User: The target is complement C1q-like protein 4 from Ostreidae, possibly a single domain of it.

Target sequence: MSQDFPKSGASHTLVFDTVVTNVGNGYHSTTGIFLAPETGVYVFSWSMRLFNGEYHRAELIHNYQVMGVAYLYAPTGDHTVSETIVIQVNQGDDVYLRTQVGDNNGDIESGSGGRSIFSGWKLN

Starting minibinder: MSLEELLKEFGMSEEAAESLLKSLAENPNSFQIFIARAPGDDDDDNEEFEKLADKIIDAILKR

In silico complex, binder last:
Amino acid sequence: MSQDFPKSGASHTLVFDTVVTNVGNGYHSTTGIFLAPETGVYVFSWSMRLFNGEYHRAELIHNYQVMGVAYLYAPTGDHTVSETIVIQVNQGDDVYLRTQVGDNNGDIESGSGGRSIFSGWKLN
Amino acid sequence: MSLEELLKEFGMSEEAAESLLKSLAENPNSFQIFIARAPGDDDDDNEEFEKLADKIIDAILKR
């Protein structure tokens, strides 16, 4: 009997392990998952630094649904791609960035030529 | 250095930094916020990020 549900067997959660601030304690830097402490409308924004021939794909996930996708190919030098998404989130919901093995070449990292960050805040 | 300039120096897009500042101005008493970064390439990058992070936290608290 086959299973008729989608699988993402090669995906990785992107972990942004250096926390600048975490008011409300929703971001879990060990797993890379934001667990919403309050129901509300949230802004989520991320930036990815790409360098010489790199390509990266990142998907913002809210409770198993892809809410946004960023993909960029950087043929030469440092490049940064940024995405910002506004979504309604319920208390206890998960929000995180994900990629698939093979959709990237190279590490997602920060440096003097660009930064890789993930941030979020409640609008009201 | 302004909070907007600090946020952009840390790696936020101009659009995101402006949006965050607007939200902070509109909700001065209660806010939920996280900012996290991927690791830097070397010790100098990581030290720079820590200094910027301290300045960002100070600027947010003083607003």
């Amino acid at each position: 009997m086959s299973q008729d549900f989608p699988k993402s067997g090669a995906s990785h959660t992107l972990v942004f392990d250096t926390v600048v601030t975490n008011v409300g304690n929703g971001y879990h830097s060990t797993t890379g998952i934001f667990l919403a402490p309050e129901t509300g409308v949230y802004v989520f924004s991320w930036s990815m630094r790409l360098f010489n021939g790199e390509y990266h794909r990142a998907e913002l996930i809210h409770n198993y649904q892809v809410m946004g996708v960023a993909y960029l190919y950087a043929p030469t030098g440092d490049h940064t791609v940024s995405e910002t998404i506004v979504i309604q989130v319920n208390q206890g919901d998960d929000v995180y960035l994900r990629t698939q093995v093979g959709d990237n070449n190279g590490d997602i990292e920060s440096g003097s030529g660009g930064r890789s960050i993930f941030s979020g805040w409640k609008l009201n | 250095m302004s909070l907007e300039e600090l946020l952009k120096e840390f790696g936020m897009s101009e659009e995101a930094a402006e949006s965050l500042l607007k939200s902070l101005a509109e909700n001065p008493n209660s806010f939920q916020i996280f900012i996290a970064r991927a690791p830097g390439d070397d010790d100098d990058d990581n030290e720079e990020f820590e200094k910027l992070a301290d300045k960002i936290i100070d600027a947010i608290l003083k607003r």

Advisor: All structures and binding changes here are computed predictions, not measurements.

User: What happens with Leu20 to Glu, Glu26 to Asp and Ile56 to Val in the binder?

Advisor: A predicted loss, so the starting design remains the baseline. The candidate cannot be placed reliably on the target. Leu20 originally rests against the target's Trp121, and a charge may suit that ring poorly, though the mutation isn't isolated.

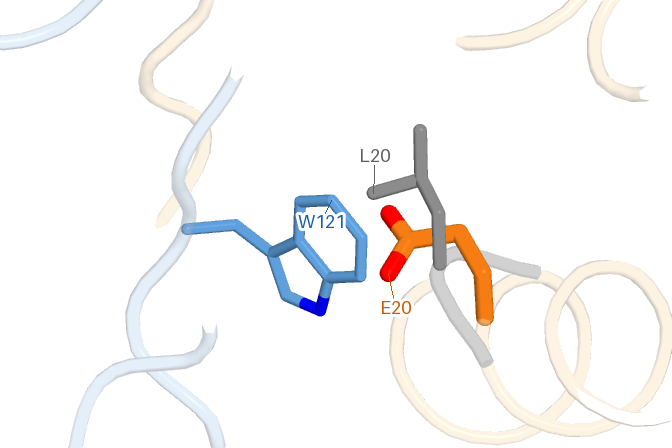
Leu20 to Glu near target Trp121, overlaid on the baseline pose, with the old side chain gray, the new orange and the target blue. Dashes in these pictures mark polar contacts in a single prediction; the description keeps to bonds found in a majority of the models.

User: What about Phe10 to Ile, Phe31 to Leu and Gly40 to Ser?

Advisor: They give a large predicted gain and become the baseline. Ser40 hydrogen-bonds to the backbone of target Ser110, and binder Asp42 and Asp45 now reach target Ser112. Leu31 keeps contact with target Val23, while Ile10 touches the target less than Phe10 does. Better loop anchoring may help, but the three share the credit.

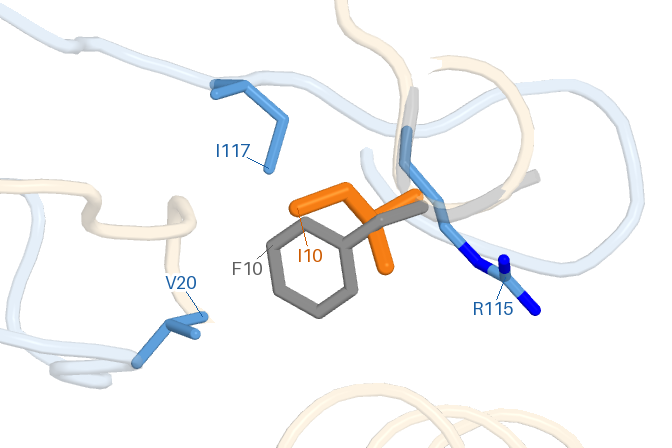
Phe10 to Ile beside target Val20, Arg115 and Ile117.

User: And Ile35 to Tyr with Asp42 to His?

Advisor: The predicted loss is large, with no dependable binding mode. In the baseline, Ile35 pairs its backbone with target Val20 and Thr21, and Asp42 bonds to target Ser112. Tyrosine may be too bulky for that strand position.

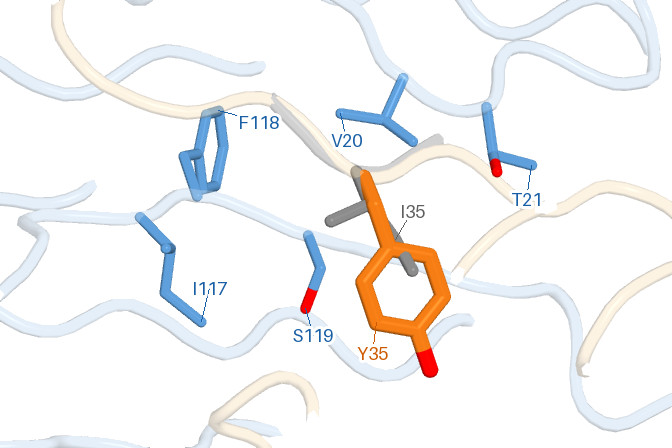
Ile35 to Tyr near target Val20, Thr21 and Ser119.

User: How do Ile35 to Thr, Ala36 to Met and Ser40 to Tyr fare?

Advisor: They bring a predicted loss. Thr35 and Met36 preserve the strand's backbone pairing, but Thr35 no longer nestles against target Thr21. Tyr40 gives up the hydrogen bond to target Ser110, as does binder Arg37. Either change could contribute.

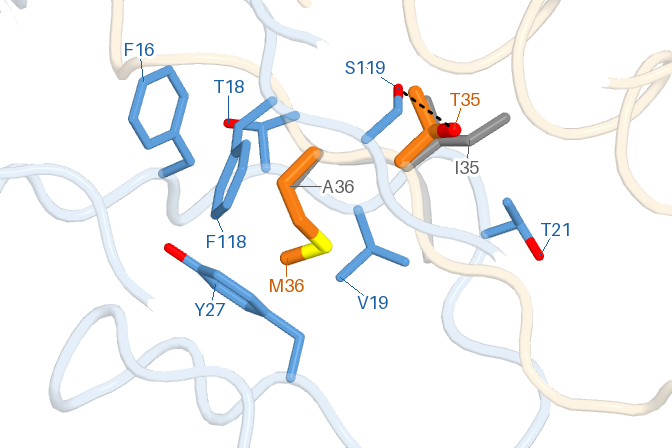
Ile35 to Thr and Ala36 to Met among target Phe16, Thr21, Tyr27 and Ser119.

User: What of Ala16 to Met, Gln32 to Arg and Ile33 to Pro?

Advisor: This is also a predicted loss. Met16 adds contact around target Trp121 and Arg32 forms a salt bridge with target Glu38. However, position 32 loses its backbone bond to target Lys122, and position 33 leaves Trp121. Proline may distort the start of the strand.

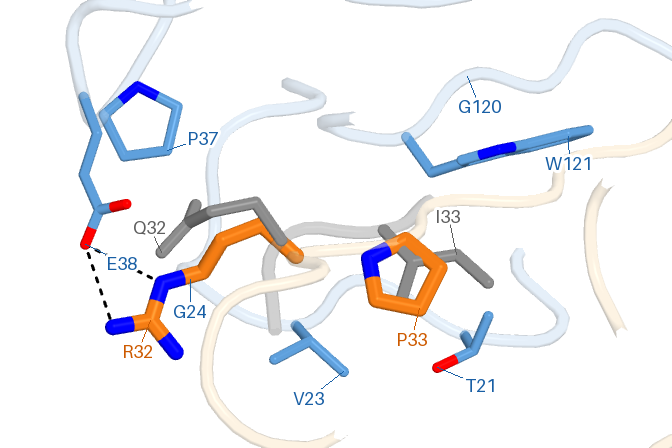
Gln32 to Arg and Ile33 to Pro near target Val23, Glu38 and Trp121.

User: And Ser13 to Asp, Ser19 to Asn and Ala38 to Ile?

Advisor: Predicted binding is about level, so the baseline stands. Asn19 hydrogen-bonds to target Trp121 and Ile38 reaches target Ile108, while binder Asp42 lets go of target Ser112. These changes may offset one another.

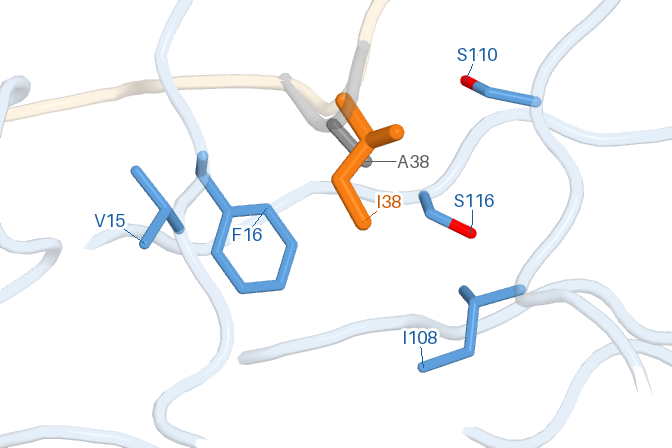
Ala38 to Ile beside target Phe16, Ile108 and Ser116.

User: What do Leu31 to Gln, Gln32 to Asn and Asp54 to Glu do?

Advisor: They leave predicted binding essentially unchanged and aren't kept. Gln31 only grazes target Val23, but Asn32 retains the backbone bond to target Lys122 and adds a hydrogen bond to target Glu38. Position 54 makes no lasting contact either way.

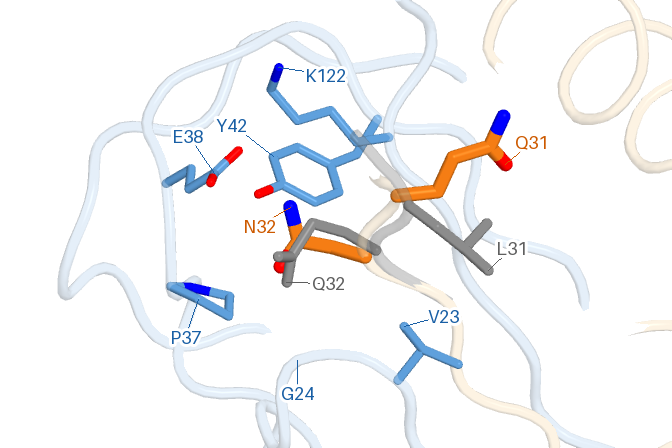
Leu31 to Gln and Gln32 to Asn near target Val23, Glu38 and Lys122.

User: How about Ile10 to Arg, Leu20 to Tyr and Asp45 to Asn?

Advisor: A large predicted loss follows, and the candidate's placement is uncertain. Asn45 removes the charge that pairs with target Arg115, while Arg10 could put a repelling charge nearby. Tyr20 might also crowd target Trp121. These are inferences from the baseline structure.

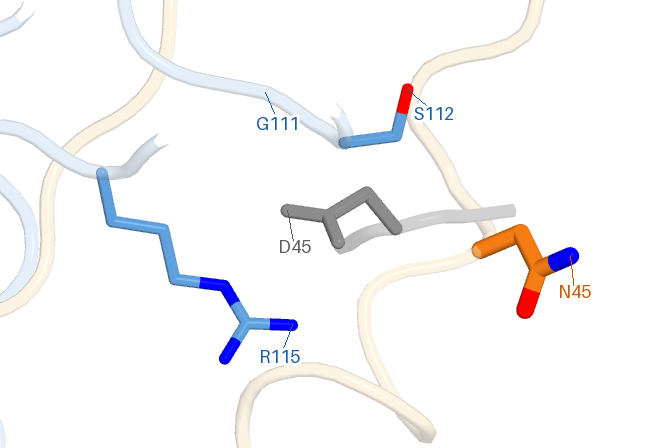
Asp45 to Asn near target Gly111, Ser112 and Arg115, overlaid on the baseline pose.

User: And Gln32 to Asn, Ala38 to Leu and Arg63 to Gln?

Advisor: The prediction hardly moves, and the baseline stays. Asn32 again bonds to target Glu38, and Leu38 reaches target Ile108, suggesting room for a larger side chain. Binder Ile33 loses packing against target Thr21 and Val23, and position 63 stays off the interface.

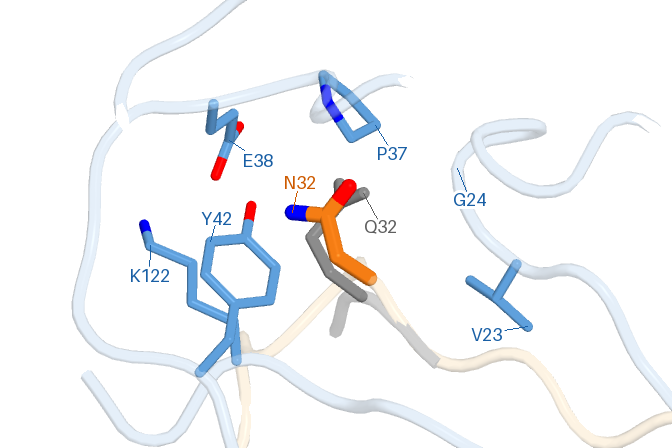
Gln32 to Asn beside target Pro37, Glu38 and Lys122.

User: What about Ile35 to Leu with Glu48 to Gly?

Advisor: Neither gain nor loss is predicted, so neither carries forward. Leu35 keeps the backbone pairing and still lies against target Val20 and Ser119. Gly48 removes a salt bridge to target Arg115, which appears dispensable here.

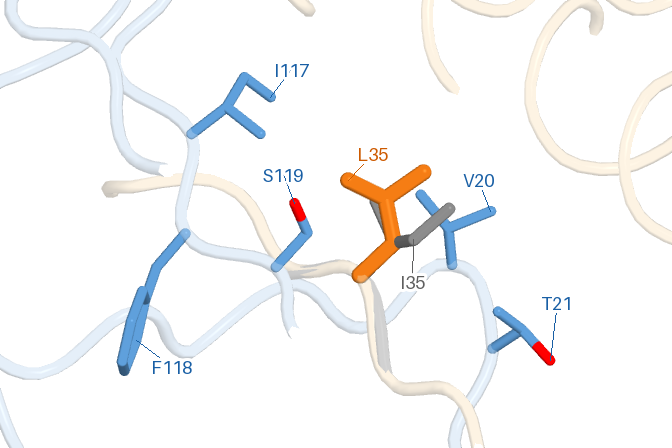
Ile35 to Leu near target Val20, Thr21 and Ser119.

User: And Gln32 to His with Arg37 to His?

Advisor: That pair gives a large predicted loss. His32 keeps glutamine's contacts and adds a bond to target Glu38, so position 37 is the likelier cause. His37 loses the backbone bond to target Asp17, the hydrogen bond to target Ser110 and contact with target Arg115 and Ile117.

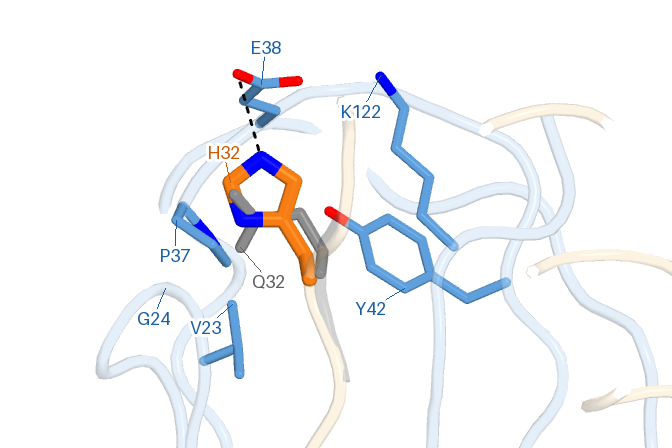
Gln32 to His beside target Pro37, Glu38 and Lys122.

User: What comes of Glu9 to Arg and Ser23 to Ala?

Advisor: A predicted gain, making this candidate the baseline. Arg9 keeps the backbone hydrogen bond to target Arg115, and Ala23 gives up a bond to target Leu123. Binder Gln32 gains one to target Glu38, but other contacts disappear, so the structure offers no clear explanation.

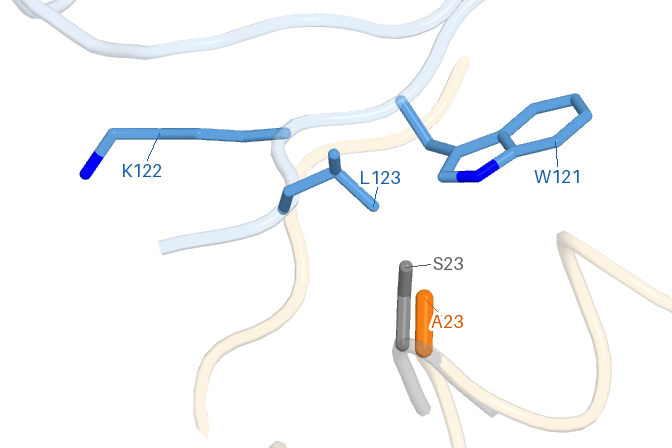
Ser23 to Ala near target Trp121, Lys122 and Leu123.

User: How do Leu20 to Met, Ala23 to Ile and Phe49 to Asp compare?

Advisor: They produce a large predicted loss. Met20 and Ile23 both touch target Trp121. Phe49 covers target Thr18, Val20, Arg115 and Ile117, whereas Asp49 holds only Arg115. Its new salt bridge probably cannot replace that hydrophobic cover.

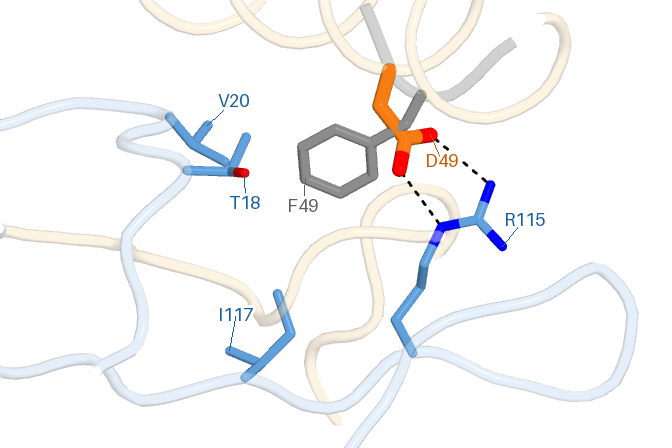
Phe49 to Asp beside target Thr18, Val20, Arg115 and Ile117.

User: And Phe34 to Gln with Phe49 to Val?

Advisor: Again the predicted loss is large. The binder's Phe34 sits among the target's Tyr27, Phe34, Phe44 and Phe118, and glutamine loses the latter two. Val49 retains only target Arg115. Both mutations plausibly reduce hydrophobic burial, though their effects can't be separated.

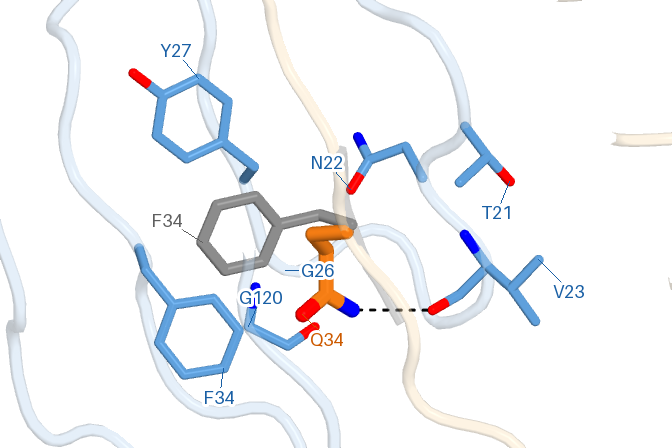
Binder Phe34 to Gln near target Val23, Tyr27, Phe34 and Gly120.

User: What about Ser19 to Met and Arg37 to Glu?

Advisor: The result is a predicted loss. Met19 reaches target Val43 and Thr84, and Glu37 keeps its backbone bonds while forming a salt bridge with target Arg115. Yet binder Arg9 and Asp45 lose their bonds to that arginine, so the new pairing may simply displace existing ones.

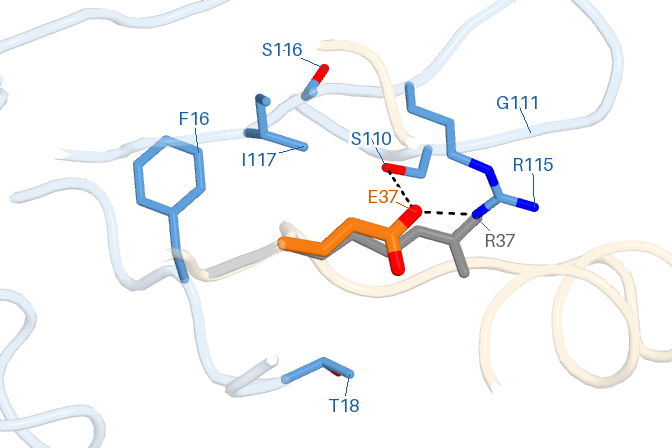
Arg37 to Glu among target Thr18, Ser110, Arg115 and Ile117.

User: And Ser13 to Asn, Ala16 to Phe and Leu31 to Val?

Advisor: This candidate shows a large predicted loss. Asn13 meets target Ser82, Phe16 spreads across target Val43, Ser45 and Trp121, and position 31 leaves Trp121. The added contacts don't explain the result, though the large ring may fit awkwardly.

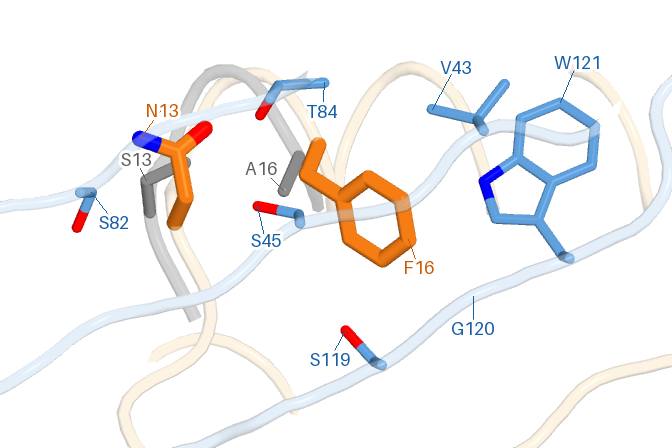
Ser13 to Asn and Ala16 to Phe near target Val43, Ser82 and Trp121.

User: What happens with Ile10 to Met, Leu20 to Phe and Leu31 to Ile?

Advisor: Together they cause a large predicted loss. Met10 settles against target Val20, while binder Ile56 and Ile57 come away from it. Phe20 still touches target Trp121, but Ile31 only brushes it. The altered shapes may shift the binder's helices.

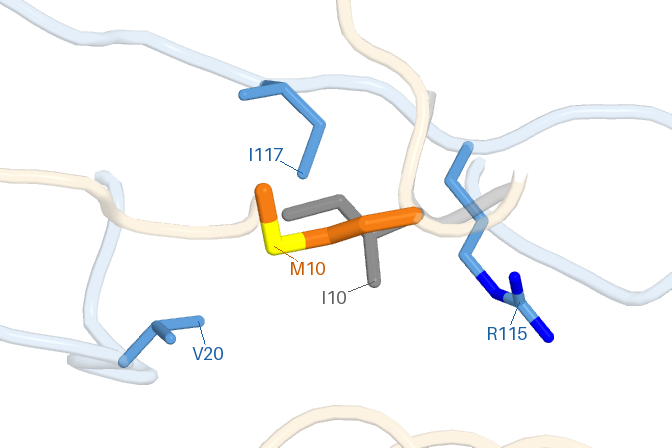
Ile10 to Met beside target Val20, Arg115 and Ile117.

User: And Gln32 to Tyr with Pro39 to Arg?

Advisor: They yield a predicted gain and join the baseline. Tyr32 keeps the bonds to target Glu38 and Lys122 and adds packing against target Gly24 and Lys122. Arg39 only skims target Asp17, where proline sits closely, and binder Arg37 shifts toward target Gly114. The ring's broader coverage may help, but neither mutation is tested alone.

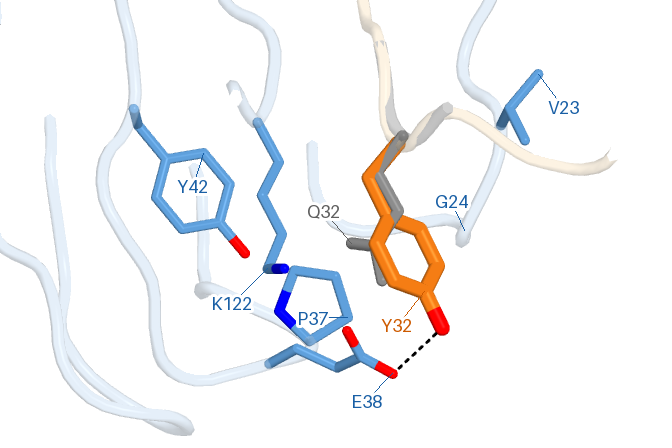
Gln32 to Tyr among target Gly24, Pro37, Glu38 and Lys122.

User: Which design is best overall?

Advisor: That latest baseline, a large predicted gain over the start, with a confidently modelled interface. It carries Glu9 to Arg, Phe10 to Ile, Ser23 to Ala, Phe31 to Leu, Gln32 to Tyr, Pro39 to Arg and Gly40 to Ser.

Final sequence: MSLEELLKRIGMSEEAAESLLKALAENPNSLYIFIARARSDDDDDNEEFEKLADKIIDAILKR

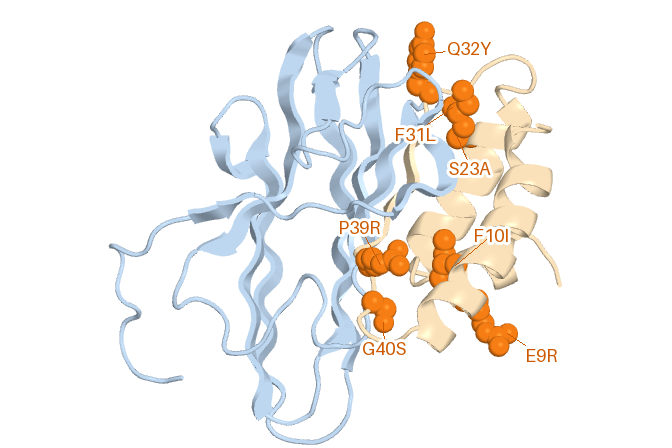
The final complex, with the target pale blue, the binder pale orange and the mutated side chains as orange spheres.

User: What does this target want from a binder?

Advisor: The predictions favor an extended segment, binder residues 32 to 38, that pairs its backbone with two target stretches, Thr18 to Val23 and Ser116 to Lys122. Along it, they favor isoleucine at 33, phenylalanine at 34 for the aromatic pocket, isoleucine or leucine at 35, and arginine at 37. Position 32 does well with tyrosine, which both packs and hydrogen-bonds, while 38 accepts alanine or larger aliphatic side chains.

Around that segment, they favor hydrophobic cover: binder Phe49, Ala53, Ile56 and Ile57 over target Val20, and binder Met12 and Leu20 against target Trp121.

They disfavor candidates with proline at 33, polar or smaller replacements at 34 and 49, or aromatic rings at 16, 20 and 35, although each of these comes alongside other mutations. An added salt bridge or extra contact does not reliably bring a predicted gain when backbone pairing or hydrophobic packing is lost.